# Peptidase E and a nanobody: questions and answers on the interface

The target is Peptidase E from a Marinimicrobia bacterium, possibly one domain of it: MMEKFIIRRFLLMGIIPSLVFAHPFHVSITTFQMNPVSNNIEITLKLFSDDLEDAIHHEGLQPINLGSKNENIKSDSLIFRYLSTHLKILLDQKKYKFNWVGKEIELDITWCYLEIEDVNMFSKGIITNSIFIADYQDQLNISHFYKGKQMETLMHHKDEISGTIFFNEGDNK

The starting binder is a nanobody, numbered sequentially along its chain: QVQLQESGGGLVQAGGSLRLSCAASGNTFRFNYMGWYRQAPGKEREFVAAIRRVGLTYYADSVKGRFTISRDNAKNTVYLQMNSLKPEDTAVYYCASNRGEYWGQGTQVTVSS

Modelled complex:
């Protein structure tokens, strides 16, 4: 029916790949996990390796040759500098610093691990995430925040790089 | 702006070999992650192999040990050496850059028994 006149003629079907792939090719995922035992926030970033490599190069930093035999010995510090510039978190108006934990390269993905130590109780968070936004007009950054049973998601893009989360009062788990 | 041109497809008997080429032109910023995908009739397009500018390679499990991806960065050309071909390798093979943002027209590979 519809396929015969419209979809066959203009669009639709599995034979119109661009319509099937109508989601960003430039995406990052950042997960914040509140650890109530340690009072740390554990941060995992899922980044495309080529995007990370190119973004660091575009900011005038040294090529990192991520994952190759010739990987720059400063790659961890260069990545950490980049991430610390583009990721920020305020919890109840307090700005927290990140610590670098490590990275892991898997296929076309680089996993980066950060943490924040000694987090006070908080009821409001503001997350700013501008990773790769300067490089790609269609960059979409997804932030997930887990605290106790609560899970919140923010979408960051070129027109809105910050988002606000309200947490249950007194629940730091 | 980005153009990808595949070549090297054709008809080959099972157990045979083919070498595909993909010539890339345009914005070299988009040529870091280059790859090969394939689509058999009535199936979803699936990943075959990829290579980054620095030479790191990735393979689907179904082709590991049989296929080899390589590149010549001076020519902006990516190759797929396909050995020990099986009838199930029959598909249209597509070159892609930037993890599937840009695509070539595809080249047919047919493996007969």

Every structure and every verdict on binding here is computed by structure prediction; nothing has been measured.

## The far end of CDR2, and CDR1

Q: Hypothetically, would Y58->D make this binder worse at binding the target or better?

A: Worse, and by a large margin, according to the prediction. In the starting design, the binder's Y58, in the second binding loop (CDR2), packs against the target's L107 and D108 and hydrogen-bonds to the backbone of L107. With D58, the model no longer settles on a believable placement. A likely reason is that aspartate gives up the aromatic surface and brings a negative charge near the target's own D108. The starting design remains the current lead.

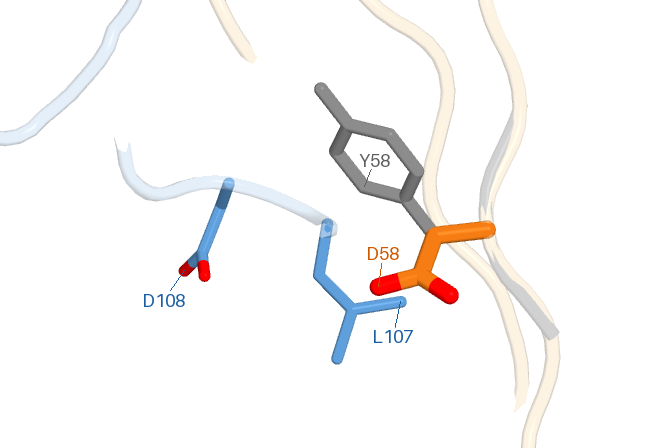
Y58->D laid onto the earlier design's pose, near the target's L107 and D108, with the old side chain gray, the new one orange and the target's residues blue. These views use one predicted model apiece and draw its polar contacts as dashes; the text counts only contacts that most of the models share.

Q: R30->S/T57->N: keep or toss, binding-wise?

A: Keep; predicted binding improves, and this mutant becomes the current lead. In CDR1, R30 rests on the target's Y136, while S30 instead hydrogen-bonds to the target's D54. In CDR2, T57 has no steady contact and N57 just grazes L107. The whole pose shifts: the binder's Y33 and R52 now reach L107, while Y58 loses its hydrogen bond and its contact with D108, and N98 loses a hydrogen bond to H26. The gain may come from the closer grouping around L107, but the two substitutions arrive together, so neither can be credited alone.

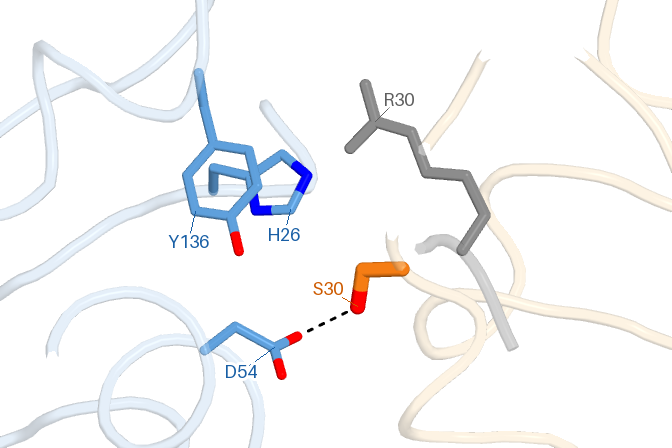
R30->S in the binder, with the target's H26, D54 and Y136.

Q: Does Y58->D, now made in the current lead, disrupt the binder's association with the target?

A: No, association is predicted to be promoted, and D58 is carried forward. The same substitution fails in the starting design, but its setting has changed. After the shift in pose, Y58 touches only the target's L107, so there is less to lose, and D58 merely brushes that leucine. This can explain why the change is tolerated; the contacts do not explain why it helps.

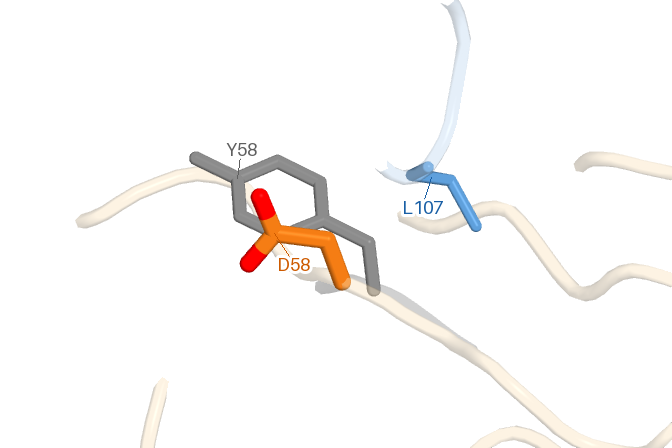
Y58->D in the binder, beside the target's L107.

## The middle of CDR2, with its neighbours

Q: Hypothetically, would R52->N make this binder worse at binding the target or better?

A: Much worse, by the model's reckoning, so R52 stays. In the current lead, R52 packs on the target's S49 and L107, forms a salt bridge with E53 and hydrogen-bonds to the backbone of L66. N52 keeps L107, with a hydrogen bond to its backbone, but loses the rest. The pose shifts too: R53 picks up the hydrogen bond to the L66 backbone, and the backbones of N32 and Y33 bond to D50, while both side chains stop packing there and N32 loses its bond to D54. The probable cost is charge, since neutral asparagine cannot form a salt bridge with E53.

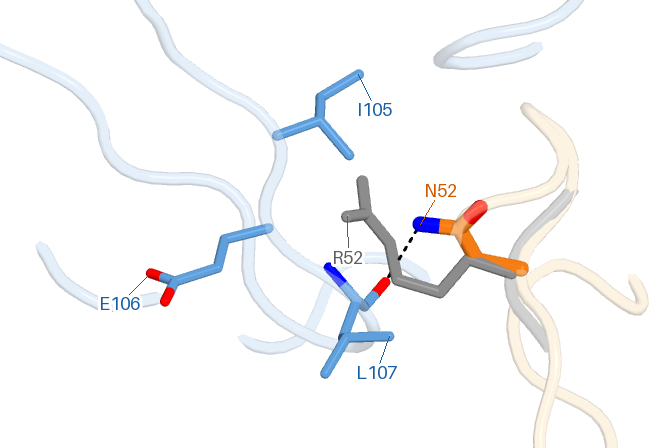
R52->N in its new pose with the old binder laid over it, near the target's I105, E106 and L107.

Q: F29->Y/R52->S/N57->Q: keep or toss, binding-wise?

A: Toss; predicted binding worsens greatly, and the current lead stands. F29 packs on the target's H58, N57 grazes L107, and R52 holds the contacts just described. None of the three replacements is placed with any confidence. Serine is small and uncharged, so losing the salt bridge to E53 is a plausible part of the harm, but the trial does not separate the three substitutions.

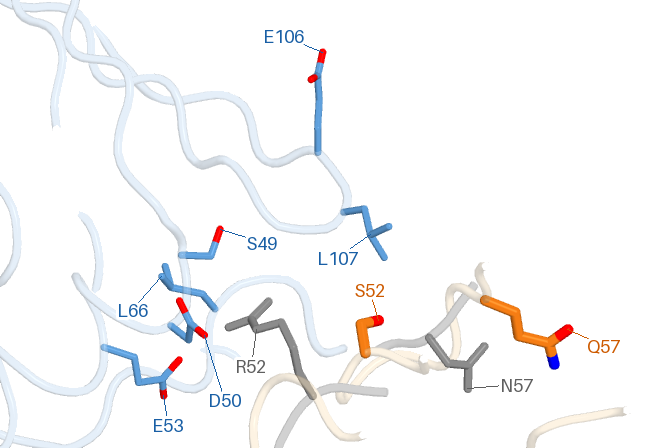
R52->S and N57->Q in the binder, with the target's S49, D50, E53, L66, E106 and L107.

Q: Does L56->M/N57->T disrupt the binder's association with the target?

A: No, predicted association is essentially unaffected, and the current lead is kept without these changes. L56 packs on the target's L107; M56 holds that contact and adds G67 and I105. T57 grazes L107 just as N57 does, and D58 now packs there as well. Leucine and methionine are both hydrophobic, which fits the easy exchange. The added contacts bring no visible benefit.

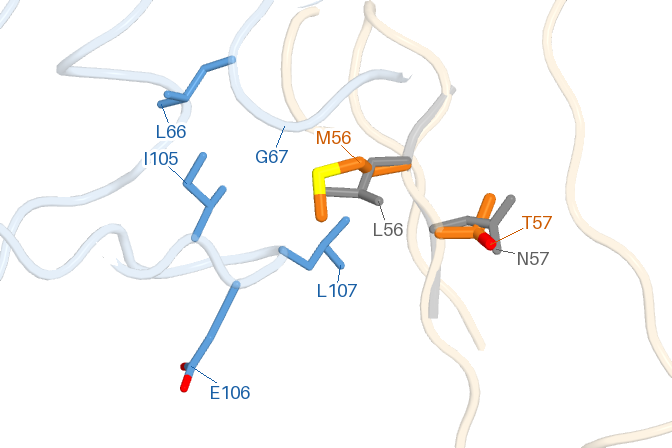
L56->M and N57->T in their new pose with the old binder laid over it, near the target's L66, G67, I105, E106 and L107.

Q: Hypothetically, would R52->Y make this binder worse at binding the target or better?

A: Far worse, the prediction says, and R52 remains in the current lead. The arginine's salt bridge with the target's E53, its hydrogen bond to the L66 backbone and its packing on S49 and L107 are all at stake, and the model finds no dependable pose for Y52. Tyrosine is large and can hydrogen-bond, but it carries no positive charge, which again points to charge as what matters beside E53.

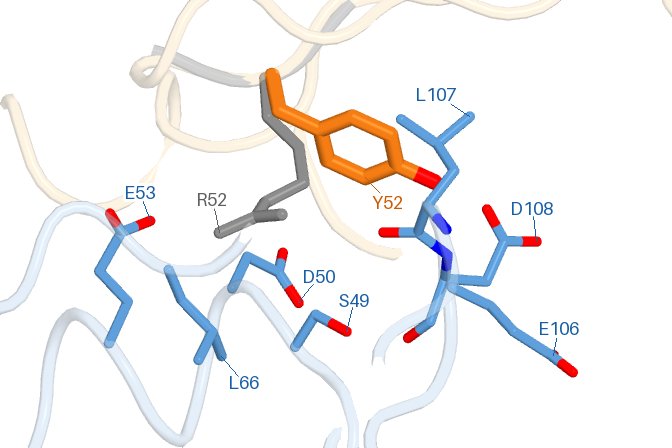
R52->Y laid onto the earlier design's pose, among the target's S49, D50, E53, L66, E106, L107 and D108.

Q: A50->G/R53->H/L56->M: keep or toss, binding-wise?

A: Toss; binding is predicted to be far weaker, and nothing is carried forward. The binder's A50 only skims the target's L107, L56 packs on that same leucine, and R53 forms a salt bridge with D54. None of these contacts can be relied on in the mutant. Histidine is a weaker positive partner than arginine, so the loss at D54 may contribute. M56 is tolerated alongside T57, but no variant here isolates the culprit.

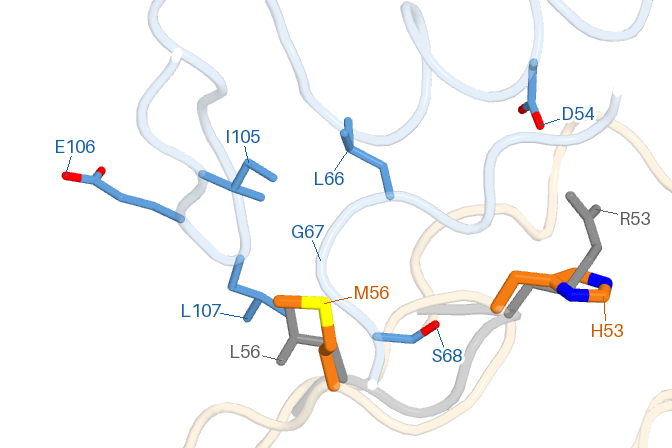
L56->M and R53->H laid onto the earlier design's pose, near the target's D54, L66, G67, S68, I105, E106 and L107.

## CDR1, with CDR2 beside it

Q: Does F29->V/L56->M disrupt the binder's association with the target?

A: Yes, association is predicted to be badly disrupted, and the current lead keeps F29 and L56. F29 packs on the target's H58 and L56 on L107; the mutant has no pose the model trusts. Valine is smaller than phenylalanine and lacks its ring, but one modest contact with H58 hardly accounts for so large a loss. The contacts leave this result unexplained.

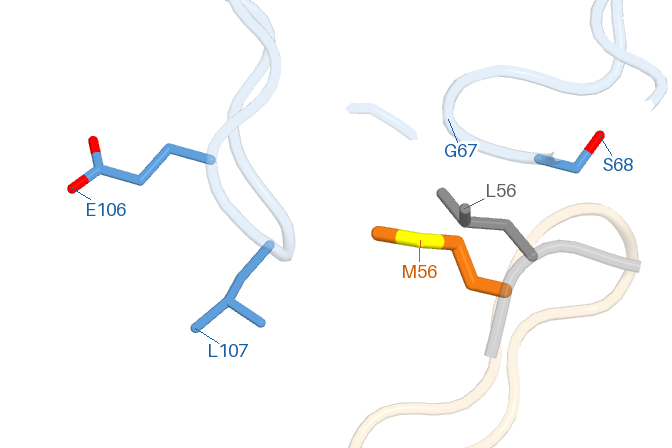
L56->M in the binder, with the target's G67, S68, E106 and L107.

Q: Hypothetically, would F29->D/N32->G/E101->G make this binder worse at binding the target or better?

A: Much worse, in the model's view, and all three substitutions are dropped. The binder's N32 packs on the target's D50 and D54 and hydrogen-bonds to E53 and D54. F29 packs on H58. In CDR3, E101 packs on F25 but sits near D138, which has the same charge. The mutant's interface cannot be modelled with confidence. Glycine has no side chain to replace N32's hydrogen bonds, a likely cost, though the three effects remain tangled.

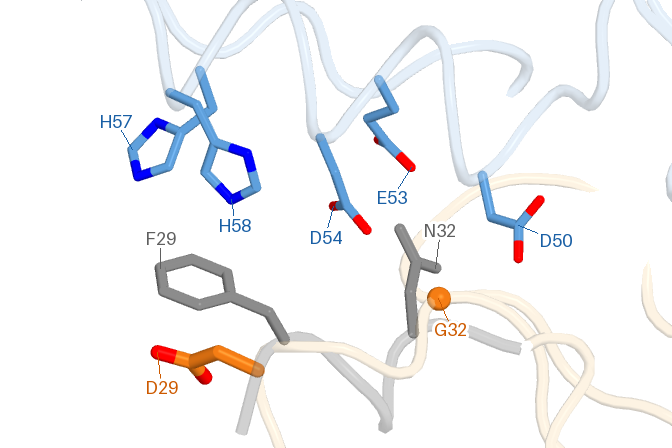
N32->G and F29->D laid onto the earlier design's pose, near the target's D50, E53, D54, H57 and H58.

Q: N32->L/R52->N: keep or toss, binding-wise?

A: Toss; predicted binding drops sharply, and the current lead is unchanged. N32 meets the target's D50, E53 and D54, while R52 pairs with E53, and neither replacement finds a reliable position. R52->N is already very harmful by itself, so this result says little about L32. Still, leucine's side chain cannot hydrogen-bond, which suits it poorly to an acidic patch.

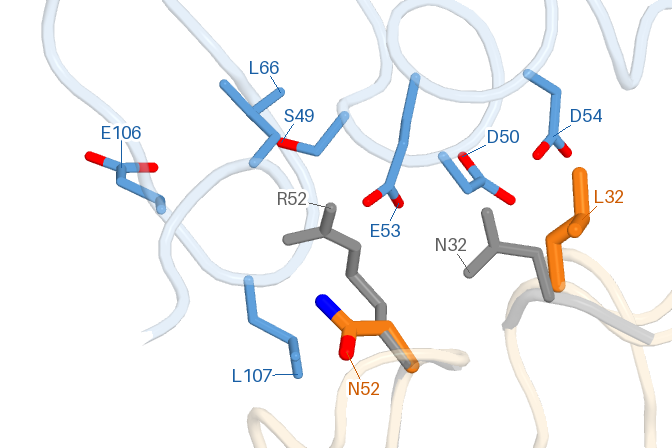
R52->N and N32->L laid onto the earlier design's pose, among the target's S49, D50, E53, D54, L66, E106 and L107.

## CDR3, with the tip of CDR2

Q: Does V54->R/N98->F/E101->G disrupt the binder's association with the target?

A: Yes, the model expects severe disruption, and none of the three is kept. In CDR2, V54 packs on the target's N65 and S68. In CDR3, N98 grazes F25 and D50, and E101 packs on F25. The mutant leaves all three regions without a convincing placement. Arginine and phenylalanine are both much bulkier than the residues they replace, so crowding is possible, but the substitutions cannot be told apart.

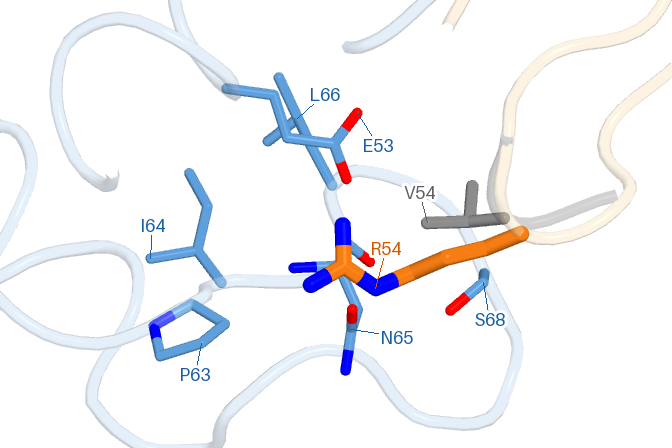
V54->R laid onto the earlier design's pose, near the target's E53, P63, I64, N65, L66 and S68.

Q: Hypothetically, would N98->Y make this binder worse at binding the target or better?

A: Far worse, as predicted, so N98 stays in the current lead. This substitution stands alone, so the loss belongs to it. N98 has only glancing contact with the target's F25 and D50, which means little is lost by removing it. The trouble more likely comes from what is added: tyrosine is much larger, and the site may lack room for it.

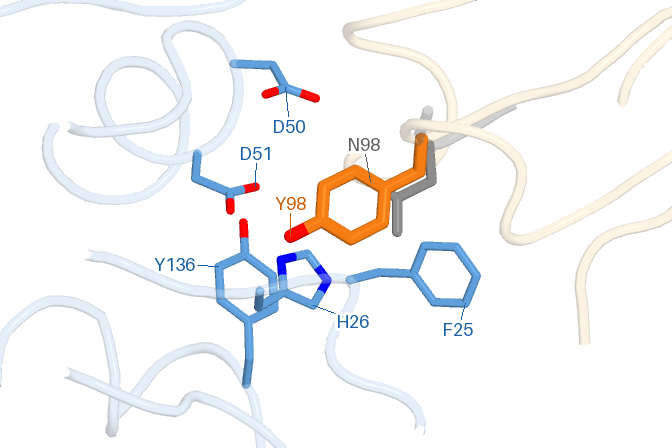
N98->Y laid onto the earlier design's pose, near the target's F25, H26, D50, D51 and Y136.

Q: R53->F/R99->M: keep or toss, binding-wise?

A: Toss; predicted binding collapses, and both arginines stay. R53 forms a salt bridge with the target's D54. R99 does so with D50 and D51, while also packing on F48 and D50 and hydrogen-bonding to the F25 backbone. The model can place neither replacement securely. Phenylalanine and methionine are uncharged, so the pair gives up two positive charges facing acids. Which loss matters more is not shown.

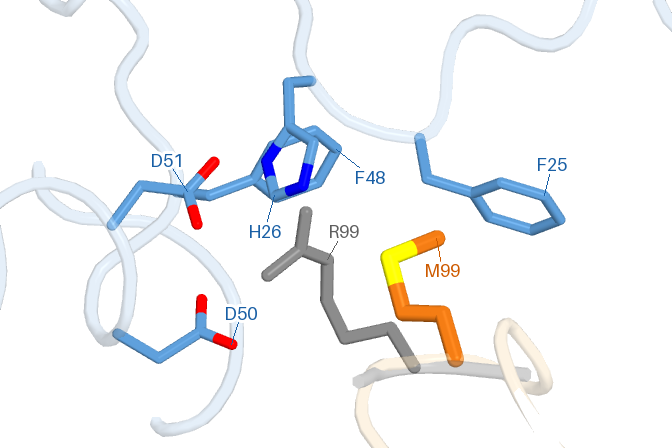
R99->M laid onto the earlier design's pose, among the target's F25, H26, F48, D50 and D51.

## CDR1 and CDR2 against the acidic patch and L107

Q: Does N32->G/R52->L disrupt the binder's association with the target?

A: Yes, predicted association is strongly disrupted, and the current lead holds. The substitutions remove N32's hydrogen bonds to the target's E53 and D54 and R52's salt bridge with E53, and no credible pose replaces them. Neither glycine nor leucine has a polar side chain to offer these acids. The shares of blame cannot be divided here, though R52 is also costly to replace on its own.

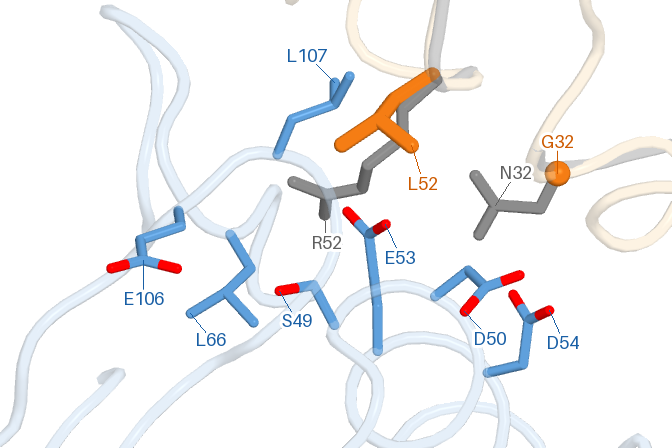
R52->L and N32->G laid onto the earlier design's pose, among the target's S49, D50, E53, D54, L66, E106 and L107.

Q: Hypothetically, would F29->V/Y33->F/L56->M make this binder worse at binding the target or better?

A: Better, the prediction says, and all three substitutions enter the current lead. V29 loses steady contact with the target. F33 still packs on D50, L107 and D108, without Y33's hydrogen bond to D108. M56 packs on G67, I105, E106 and L107. The pair F29->V/L56->M fails badly without F33, so Y33->F makes the difference in that setting, though it is never tried alone. The contacts do not explain why losing a hydrogen bond helps.

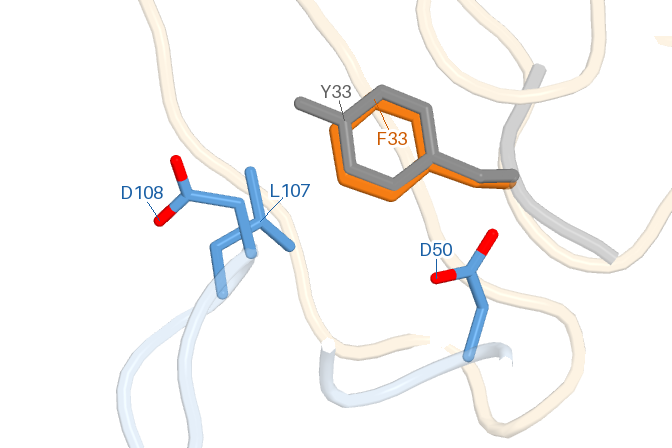
Y33->F in the binder, with the target's D50, L107 and D108.

Q: N32->E: keep or toss, binding-wise?

A: Toss; binding is predicted to be far weaker, and N32 stays. In the current lead, N32 packs on the target's D50 and hydrogen-bonds to E53 and D54. No trustworthy pose survives with E32. This lone substitution puts a negative charge among acidic residues, so repulsion is the likely reason.

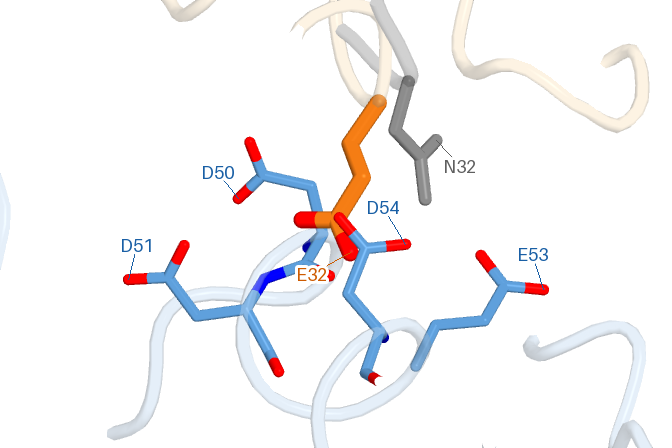
N32->E laid onto the earlier design's pose, among the target's D50, D51, E53 and D54.

Q: Does A50->I/R52->L/V54->K disrupt the binder's association with the target?

A: Yes, heavy disruption is predicted, and the current lead is unchanged. A50 skims the target's L107, V54 packs on N65 and S68, and R52 spans S49, E53, L66 and L107. The model gives no firm position to any replacement. Losing R52's charge beside E53 probably hurts, as in its other mutants, but the effects of I50 and K54 stay hidden.

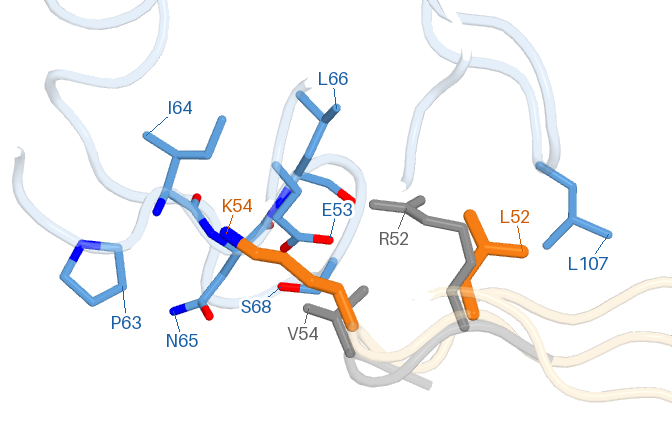
R52->L and V54->K laid onto the earlier design's pose, near the target's E53, P63, I64, N65, L66, S68 and L107.

## The whole interface

The best design overall is the mutant that brings in V29, F33 and M56 on top of S30, N57 and D58. It is predicted to bind far better than the starting design, with a confidently modelled interface: QVQLQESGGGLVQAGGSLRLSCAASGNTVSFNFMGWYRQAPGKEREFVAAIRRVGMNDYADSVKGRFTISRDNAKNTVYLQMNSLKPEDTAVYYCASNRGEYWGQGTQVTVSS

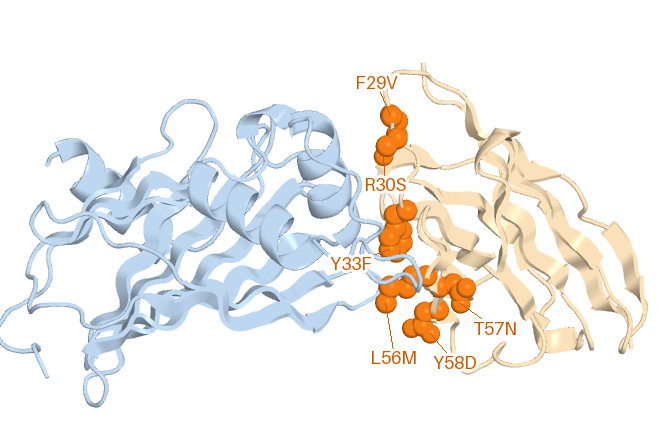
The whole final complex, with the target pale blue, the binder pale orange and the side chains that differ from the start shown as orange spheres.

Q: What does this target want from a binder?

A: The predictions favor positive charge and hydrogen-bonding groups facing the target's acids, beside a hydrophobic patch over L107.

Position 52 gives the clearest lesson. Keep arginine there, against E53: asparagine and tyrosine each fail alone, and serine and leucine fail in combinations. Arginine at 99, facing D50 and D51, also looks worth keeping, though it is only tested together with R53. R53 pairs with D54 in earlier poses but has no listed contact in the final one, so its role is less certain.

At position 32, favor a neutral side chain that can hydrogen-bond, such as asparagine, and avoid acids. S30 adds a hydrogen bond to D54.

Around L107, favor hydrophobic side chains: phenylalanine at 33 and methionine at 56, with 56 also accepting leucine. V54 suits its place by N65 and S68, but its charged replacements are tested only in groups. At 98, stay small; tyrosine fails alone, and phenylalanine fails in company.

Finally, retest substitutions when the background changes. D58 hurts in one setting and helps in another, and V29 with M56 is predicted to work only once F33 joins them.